The starting design is a helical minibinder of 80 residues that lies against a DUF305 domain-containing protein from Alphaproteobacteria.

Target sequence: MEHEGHGAHGALCPEGEGAPQNEATRAYRAANAEMHRAMCIAFTGDADKDFVRGMIPHHQGAIDMAKIVLAHGKDPEIRALAEGIIKAQEAEIAQMKTIDTRLSAH

Starting binder: SRYRRAFERAGINLESMPYVLRDADPGAARLLLYIVRSISRSLASGFRAEGLEDEARQLEAVDARDSAGLRRLIEELARR

This is the structural model for those sequences.
């Protein structure tokens, strides 16, 4: 569970020590990579626009990880938490999309 | 039965599949592909380990954009 000691601004992830080749791990890595790609937006300098445009993909990545643990995980407390994460963050994404549409009406 | 053992070997939480595989907002569909693939590949591995090669190939062939199709195939295989 050691983080690399980089101070790098990039989103390079450690390869992990002897991680097994299983589908849950591949799915987590894919979800993480996609979230970082989608959050790497060109900032406009408008704090409101930049917030919603970055936070929507952040929330989608969290939802994806929660679905992965629902599919592959065994711990009932973690699975209950994952269900709660999905519900709350889906509602927030819907709200943020409405806001983004309004802010982009020009 | 080999079908029951195949599901057990896959390690997939069947009870969660309707929730996990429900249709997603089109804006989110791309990220769902990784989830659908992870499930179909885990299931295919479990079925192949039990000698159920045709079923494993069916599972691998599911279009990752067709989460409803994967869910239907899972339900069909679970009834056997």
């Amino acid at each position: 569970m050691e983080h690399e000691g980089h101070g790098a601004h990039g989103a390079l992830c450690p390869e992990g020590e002897g991680a097994p080749q299983n589908e849950a791990t591949r799915a987590y890595r894919a979800a993480n990579a996609e979230m970082h790609r989608a959050m790497c937006i060109a900032f406009t300098g408008d704090a409101d626009k930049d917030f919603v445009r970055g936070m929507i993909p952040h929330h989608q990545g969290a939802i994806d990880m929660a679905k992965i643990v629902l599919a592959h995980g065994k711990d009932p407390e973690i699975r209950a938490l994952a269900e709660g994460i999905i519900k709350a963050q889906e509602a927030e994404i819907a709200q943020m999309k409405t806001i983004d549409t309004r802010l982009s009406a020009h | 039965s080999r079908y029951r053992r195949a599901f057990e070997r896959a390690g997939i939480n069947l009870e969660s599949m309707p929730y996990v595989l429900r249709d997603a907002d089109p804006g989110a569909a791309r990220l769902l592909l990784y989830i659908v693939r992870s499930i179909s590949r885990s299931l295919a591995s479990g079925f192949r380990a039990e000698g159920l090669e045709d079923e494993a190939r069916q599972l691998e062939a599911v279009d990752a954009r067709d989460s409803a199709g994967l869910r239907r195939l899972i339900e069909e295989l679970a009834r056997r």

On the binder, loop residue N13 and helix 2 (E15, S16, M17, Y19, V20) sit around target L70, A71 and R79, and R22 in the next loop reaches target E90. Binder helix 3 (R30, L31, Y34, I35, S38, I39, R41) rests along target helices bearing E23, A30, E34, D64 and H72.

All structures and binding effects here are computed estimates, untested by experiment. Each mutant is made from and compared with the reference, the best design so far, which is initially the starting design.

## Mutant 1: R30K+L70F

Binder R30 forms a salt bridge with target E34, close to the like charge of target R37; binder L70 has no steady target contact. The modelled interaction gets weaker. The mutant cannot be placed reliably on the target, so its contacts offer no explanation.

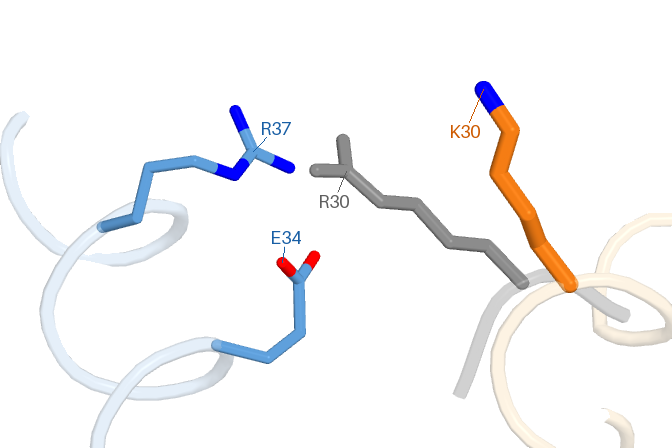
R30K beside target E34 and R37, with the old side chain gray, the new one orange and target residues blue. In every panel, a dashed line is a polar contact in that particular model; the discussion ignores those that don't recur across predictions.

## Mutant 2: Y19L+R41W+S42H

Binder Y19 lies against target L70, E83 and I86, R41 meets target E23, and S42 grazes target E23 and H72. Together the substitutions are predicted to weaken binding. The pose is uncertain, but two new rings may crowd helix 3's contact.

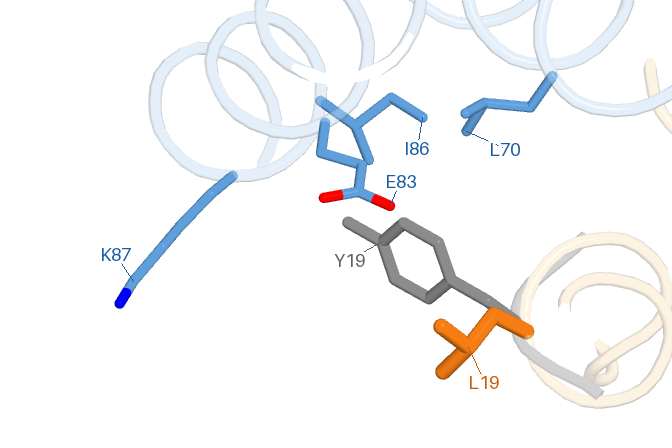
Y19L, overlaid on the reference pose, with target L70, E83 and I86.

## Mutant 3: Y34N+S38A

Binder Y34 covers target A30, while S38 touches target E23 and hydrogen-bonds to H72. The modelled interaction weakens, with no dependable pose. Losing the aromatic ring, the serine hydroxyl or both could be responsible.

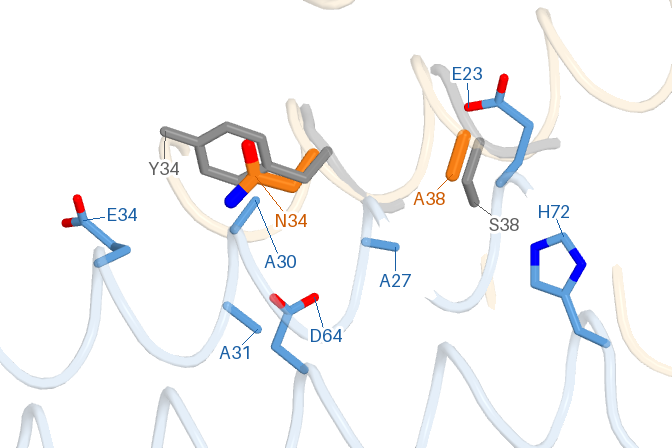
Y34N+S38A with target E23, A30 and H72.

## Mutant 4: N13L+V20K+I35M

Binder N13 hydrogen-bonds to the target backbone at L70, A71 and G73; V20 contacts target L70, and I35 target D64 and K67. Predicted binding is weaker. The new contacts are unresolved, though leucine's inability to make side-chain hydrogen bonds may contribute.

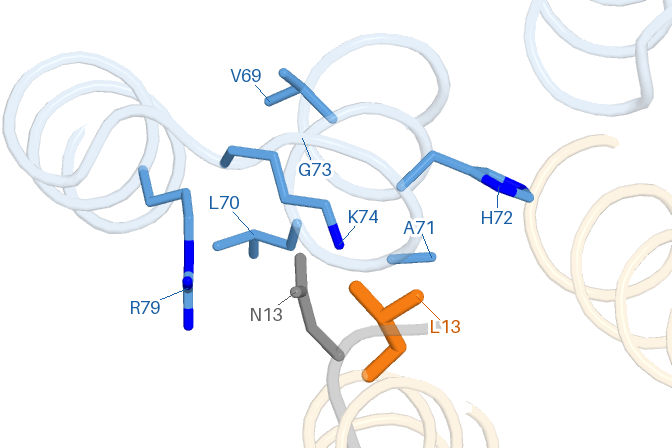
N13L, overlaid on the reference pose, with target L70, A71 and G73.

## Mutant 5: E15Y+A28Q

Binder E15 pairs with target R79, and loop residue A28 has no consistent partner. This mutant is predicted to weaken binding. Its placement is unclear, but removing the charge opposite target R79 is a plausible cost.

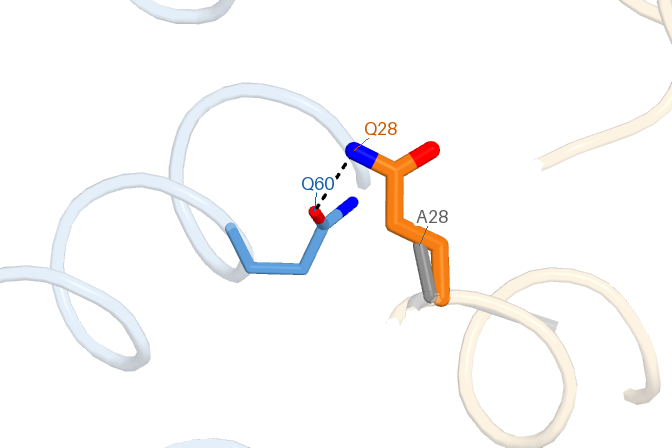
A28Q beside target Q60.

## Mutant 6: I12V+R22E+R41M

Binder I12 brushes target A71 and H72, R22 bridges to target E90 near K67, and R41 rests on target E23. The modelled interaction gets weaker. No firm pose emerges; the reversed charge at binder position 22 might repel target E90.

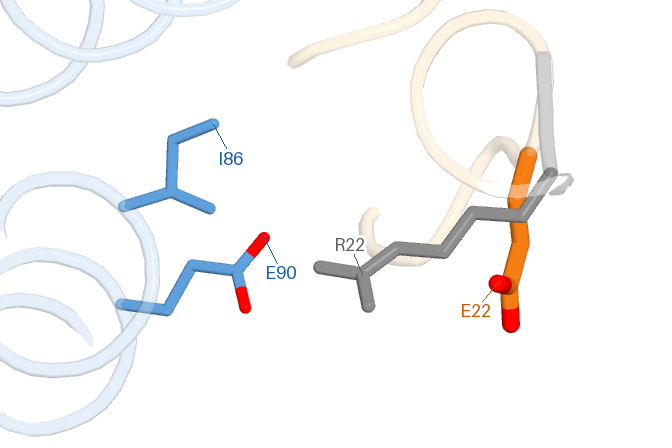
R22E with target I86 and E90.

## Mutant 7: D25P+L31P+S38A

Binder D25 just reaches target K97, L31 contacts target E34, Q60 and D64, and S38 bonds to target H72. Weaker binding is predicted, without a reliable arrangement. Proline may distort the start of helix 3, and alanine lacks serine's hydroxyl.

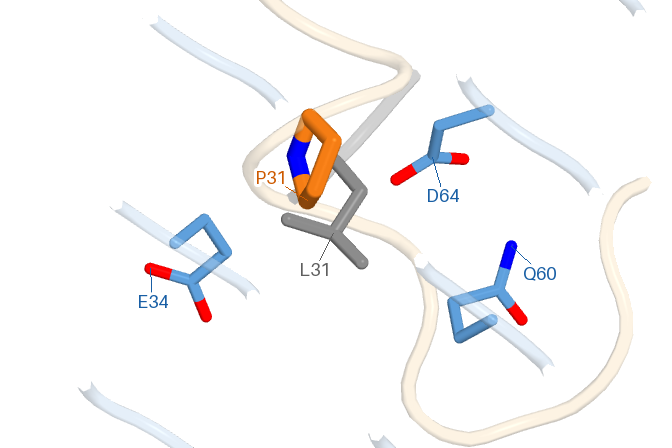
L31P with target E34, Q60 and D64.

## Mutant 8: I12L+S38D+S42T

Binder I12 and S42 lightly touch target H72, the hydrogen-bond partner of binder S38. The combination weakens the modelled interaction. The geometry is uncertain, but aspartate would put a negative charge beside target E23, probably unfavorably.

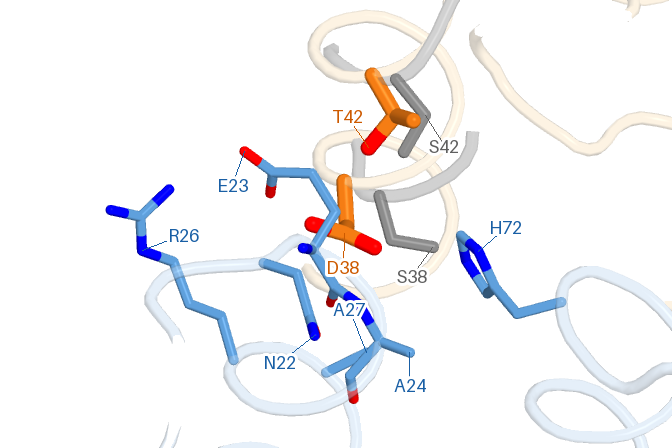
S38D+S42T, overlaid on the reference pose, with target E23, A27 and H72.

## Mutant 9: V20I+R22Q+R30Y

Binder V20 sits on target L70, while R22 and R30 pair with target E90 and E34, respectively. Binding is predicted to weaken. The mutant has no settled position, perhaps because neutral side chains replace both salt-bridging arginines.

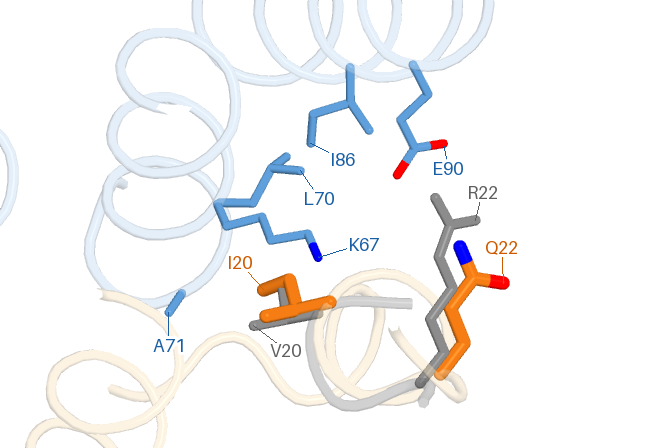
V20I+R22Q with target K67, L70 and E90.

## Mutant 10: G11Q+S16F+I35Y

Binder G11 skims target A71, H72 and K74, S16 hydrogen-bonds to the backbone of target L70, and I35 meets target D64 and K67. The modelled interaction becomes weaker. With the pose unresolved, crowding by the larger side chains is only a possibility.

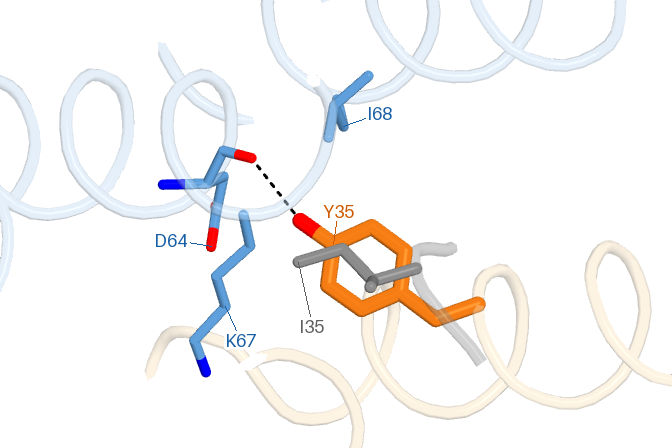
I35Y with target D64, K67 and I68.

## Mutant 11: L31F+S38D

Binder L31 lies against target E34, Q60 and D64, and S38 against target E23 and H72. The pair is predicted to weaken binding and gives no trustworthy placement. Either added bulk or an acid facing target E23 could explain it.

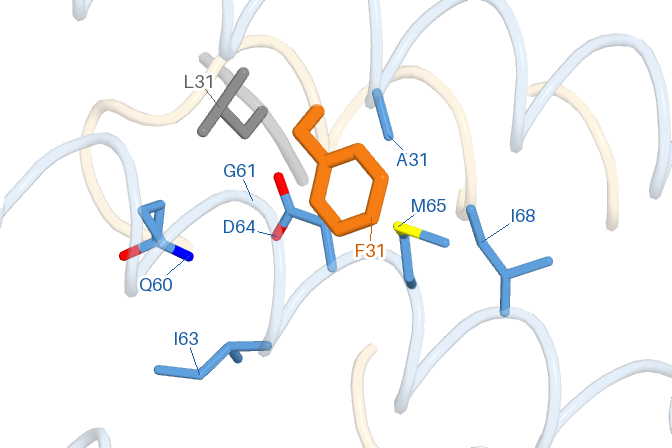
L31F, overlaid on the reference pose, with target A31, Q60 and D64.

## Mutant 12: S16M+I35K

Binder S16 bonds to the backbone of target L70, and I35 leans on target D64 and K67. The modelled interaction is weaker and its geometry undetermined. Methionine lacks the hydroxyl, and lysine, although it could pair with target D64, might be repelled by K67.

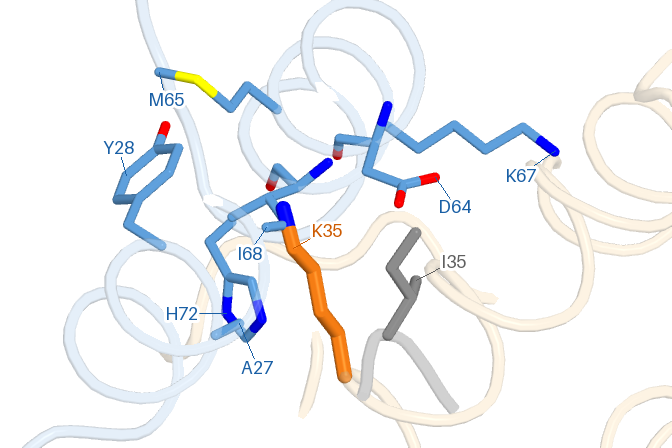
I35K, overlaid on the reference pose, with target D64, K67 and I68.

## Mutant 13: S16L+R30F+S38L

Binder S16, R30 and S38 make polar contacts with target L70, E34 and H72, respectively. Replacing them is predicted to weaken binding. No clear pose results; added hydrophobic surface seems a poor exchange for these hydrogen bonds and charge pairing.

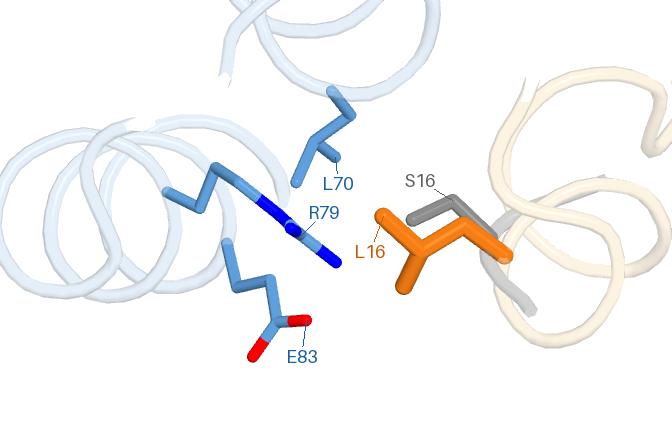
S16L, overlaid on the reference pose, with target L70, R79 and E83.

## Mutant 14: L31A+L32M

Binder L31 contacts target E34, Q60 and D64, while L32 grazes target K67. The modelled interaction gets much stronger, and this mutant becomes the reference. Binder A31 still meets target E34 and D64, and M32 remains marginal at target K67. Alanine may let helix 3 settle against a polar patch that suits leucine poorly, although neither substitution is tested alone.

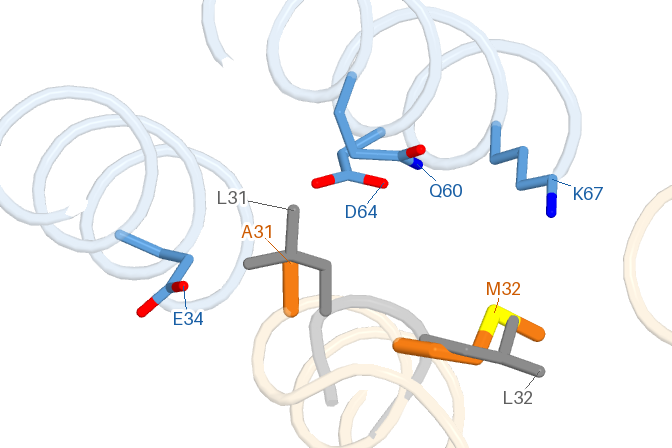
L31A+L32M with target E34, Q60, D64 and K67.

## Mutant 15: S16H+R22L+S42T

Binder S16 now hydrogen-bonds to target R79 as well as L70; R22 pairs with target E90, and S42 brushes target E23 and H72. Predicted binding weakens greatly. The new contacts are uncertain, but losing the serine's bonds and the salt bridge could account for it.

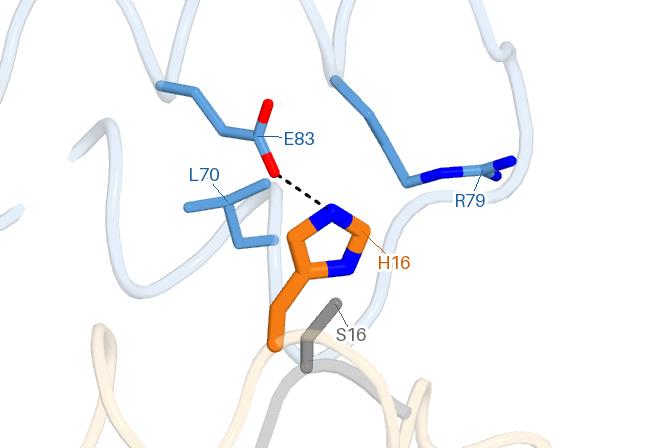
S16H with target L70, R79 and E83.

## Mutant 16: S16L+I35Y+R41S

Binder S16 bonds to target L70 and R79, I35 now lies on target D64 and I68, and R41 touches target E23. The modelled interaction gets far weaker, with no credible pose. Larger residues at binder positions 16 and 35 may hold the helices off the target.

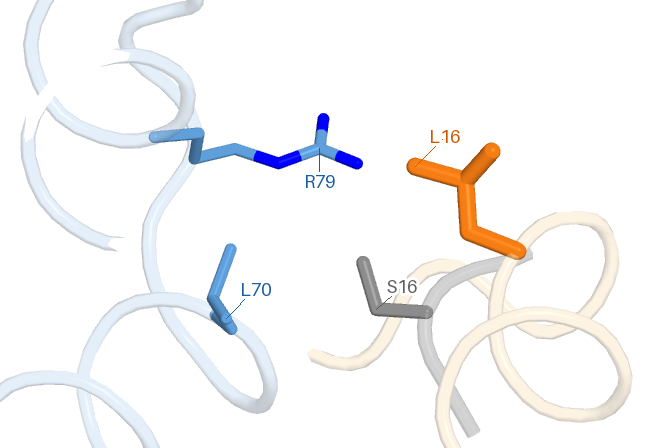
S16L, overlaid on the reference pose, with target L70 and R79.

## Mutant 17: A10S+Y19I+R30K

Binder A10 has no steady target contact, Y19 spans target L70, E83 and I86, and R30 bridges to target E34 near R37. These substitutions are predicted to strengthen binding, and all join L31A+L32M in the reference.

Binder S10 stays out of steady contact, I19 rests on target I86, and K30 touches target E34 without a salt bridge. Isoleucine may suit its hydrophobic neighbor, and lysine may ease repulsion from target R37. Credit cannot be divided, especially as R30K also appears in mutant 1, where predicted binding weakens.

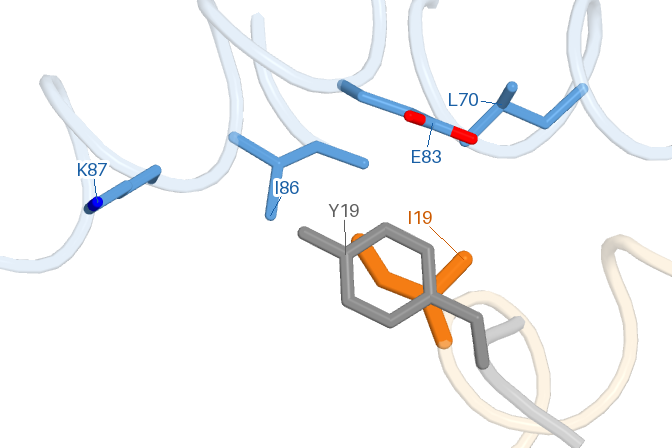
Y19I with target L70, E83 and I86.

## Mutant 18: E15S+S38A

Binder E15 forms a salt bridge with target R79, and S38 hydrogen-bonds to target H72. The modelled interaction becomes much weaker. Binder S15 hardly reaches target R79, and A38 keeps its contact with target E23 but loses the hydrogen bond. Binder G11 also loses its backbone hydrogen bond to target K74, and N13 its packing against target A71, suggesting that one or both replaced side chains help seat that loop.

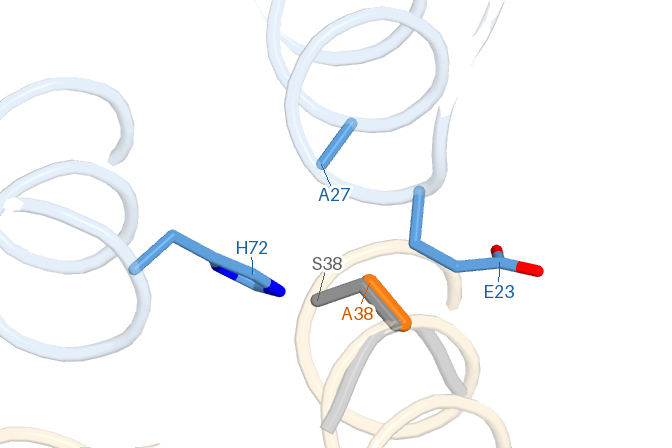
S38A with target E23, A27 and H72.

## Mutant 19: A31W+I35E

Binder A31 sits against target A31 and D64, and binder I35 against target D64 and I68. The pair is predicted to weaken binding sharply. No reliable pose is found, but tryptophan probably needs too much room, and glutamate would face the like charge of target D64.

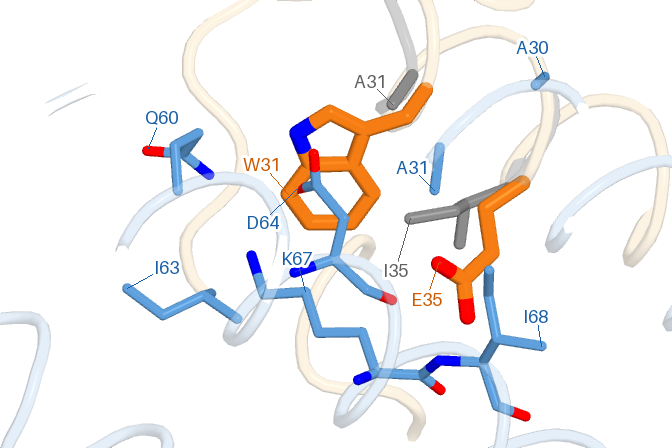
A31W+I35E, overlaid on the reference pose, with target A31, D64 and I68.

## What the target favors

The best design is mutant 17, which carries A10S+Y19I+R30K+L31A+L32M. Its modelled interaction is much stronger than the starting design's, and its interface is predicted with confidence.

Final binder: SRYRRAFERSGINLESMPIVLRDADPGAAKAMLYIVRSISRSLASGFRAEGLEDEARQLEAVDARDSAGLRRLIEELARR

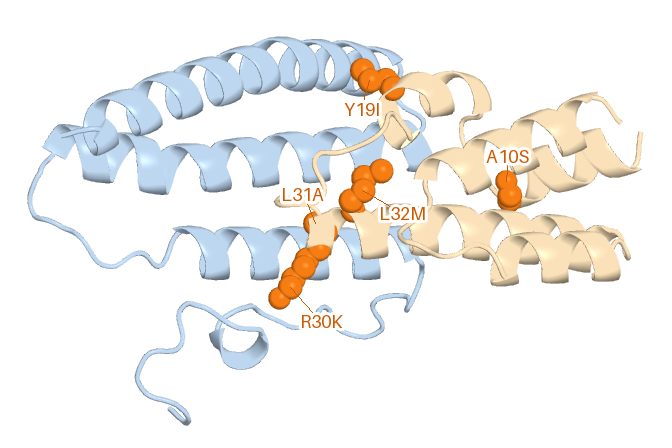
The final complex, with the target pale blue, the binder pale orange and side chains that differ from the start as orange spheres.

Along binder helix 3, the predictions favor a close fit: alanine at 31 against target A31 and D64, isoleucine at 35 against target D64 and I68, and serine at 38 bonding to target H72. Around these, binder K30, Y34, I39 and R41 rest on target E34, A30, A71 and E23, respectively.

Around helix 2, they favor compact polar residues, binder N13 and S16, that bond to the target backbone near L70. Hydrophobic binder M17, I19 and V20 cover target A71, I86 and L70. Complementary charges complete the site, with binder E15, R22 and D25 paired to target R79, E90 and K97.

The predictions argue against large residues or proline at binder position 31, bulk at 16, aromatic or charged residues at 35, replacing S38, and removing the charges at 15 and 22. Every mutant combines substitutions, so these preferences are inferred from recurring patterns rather than shown one position at a time.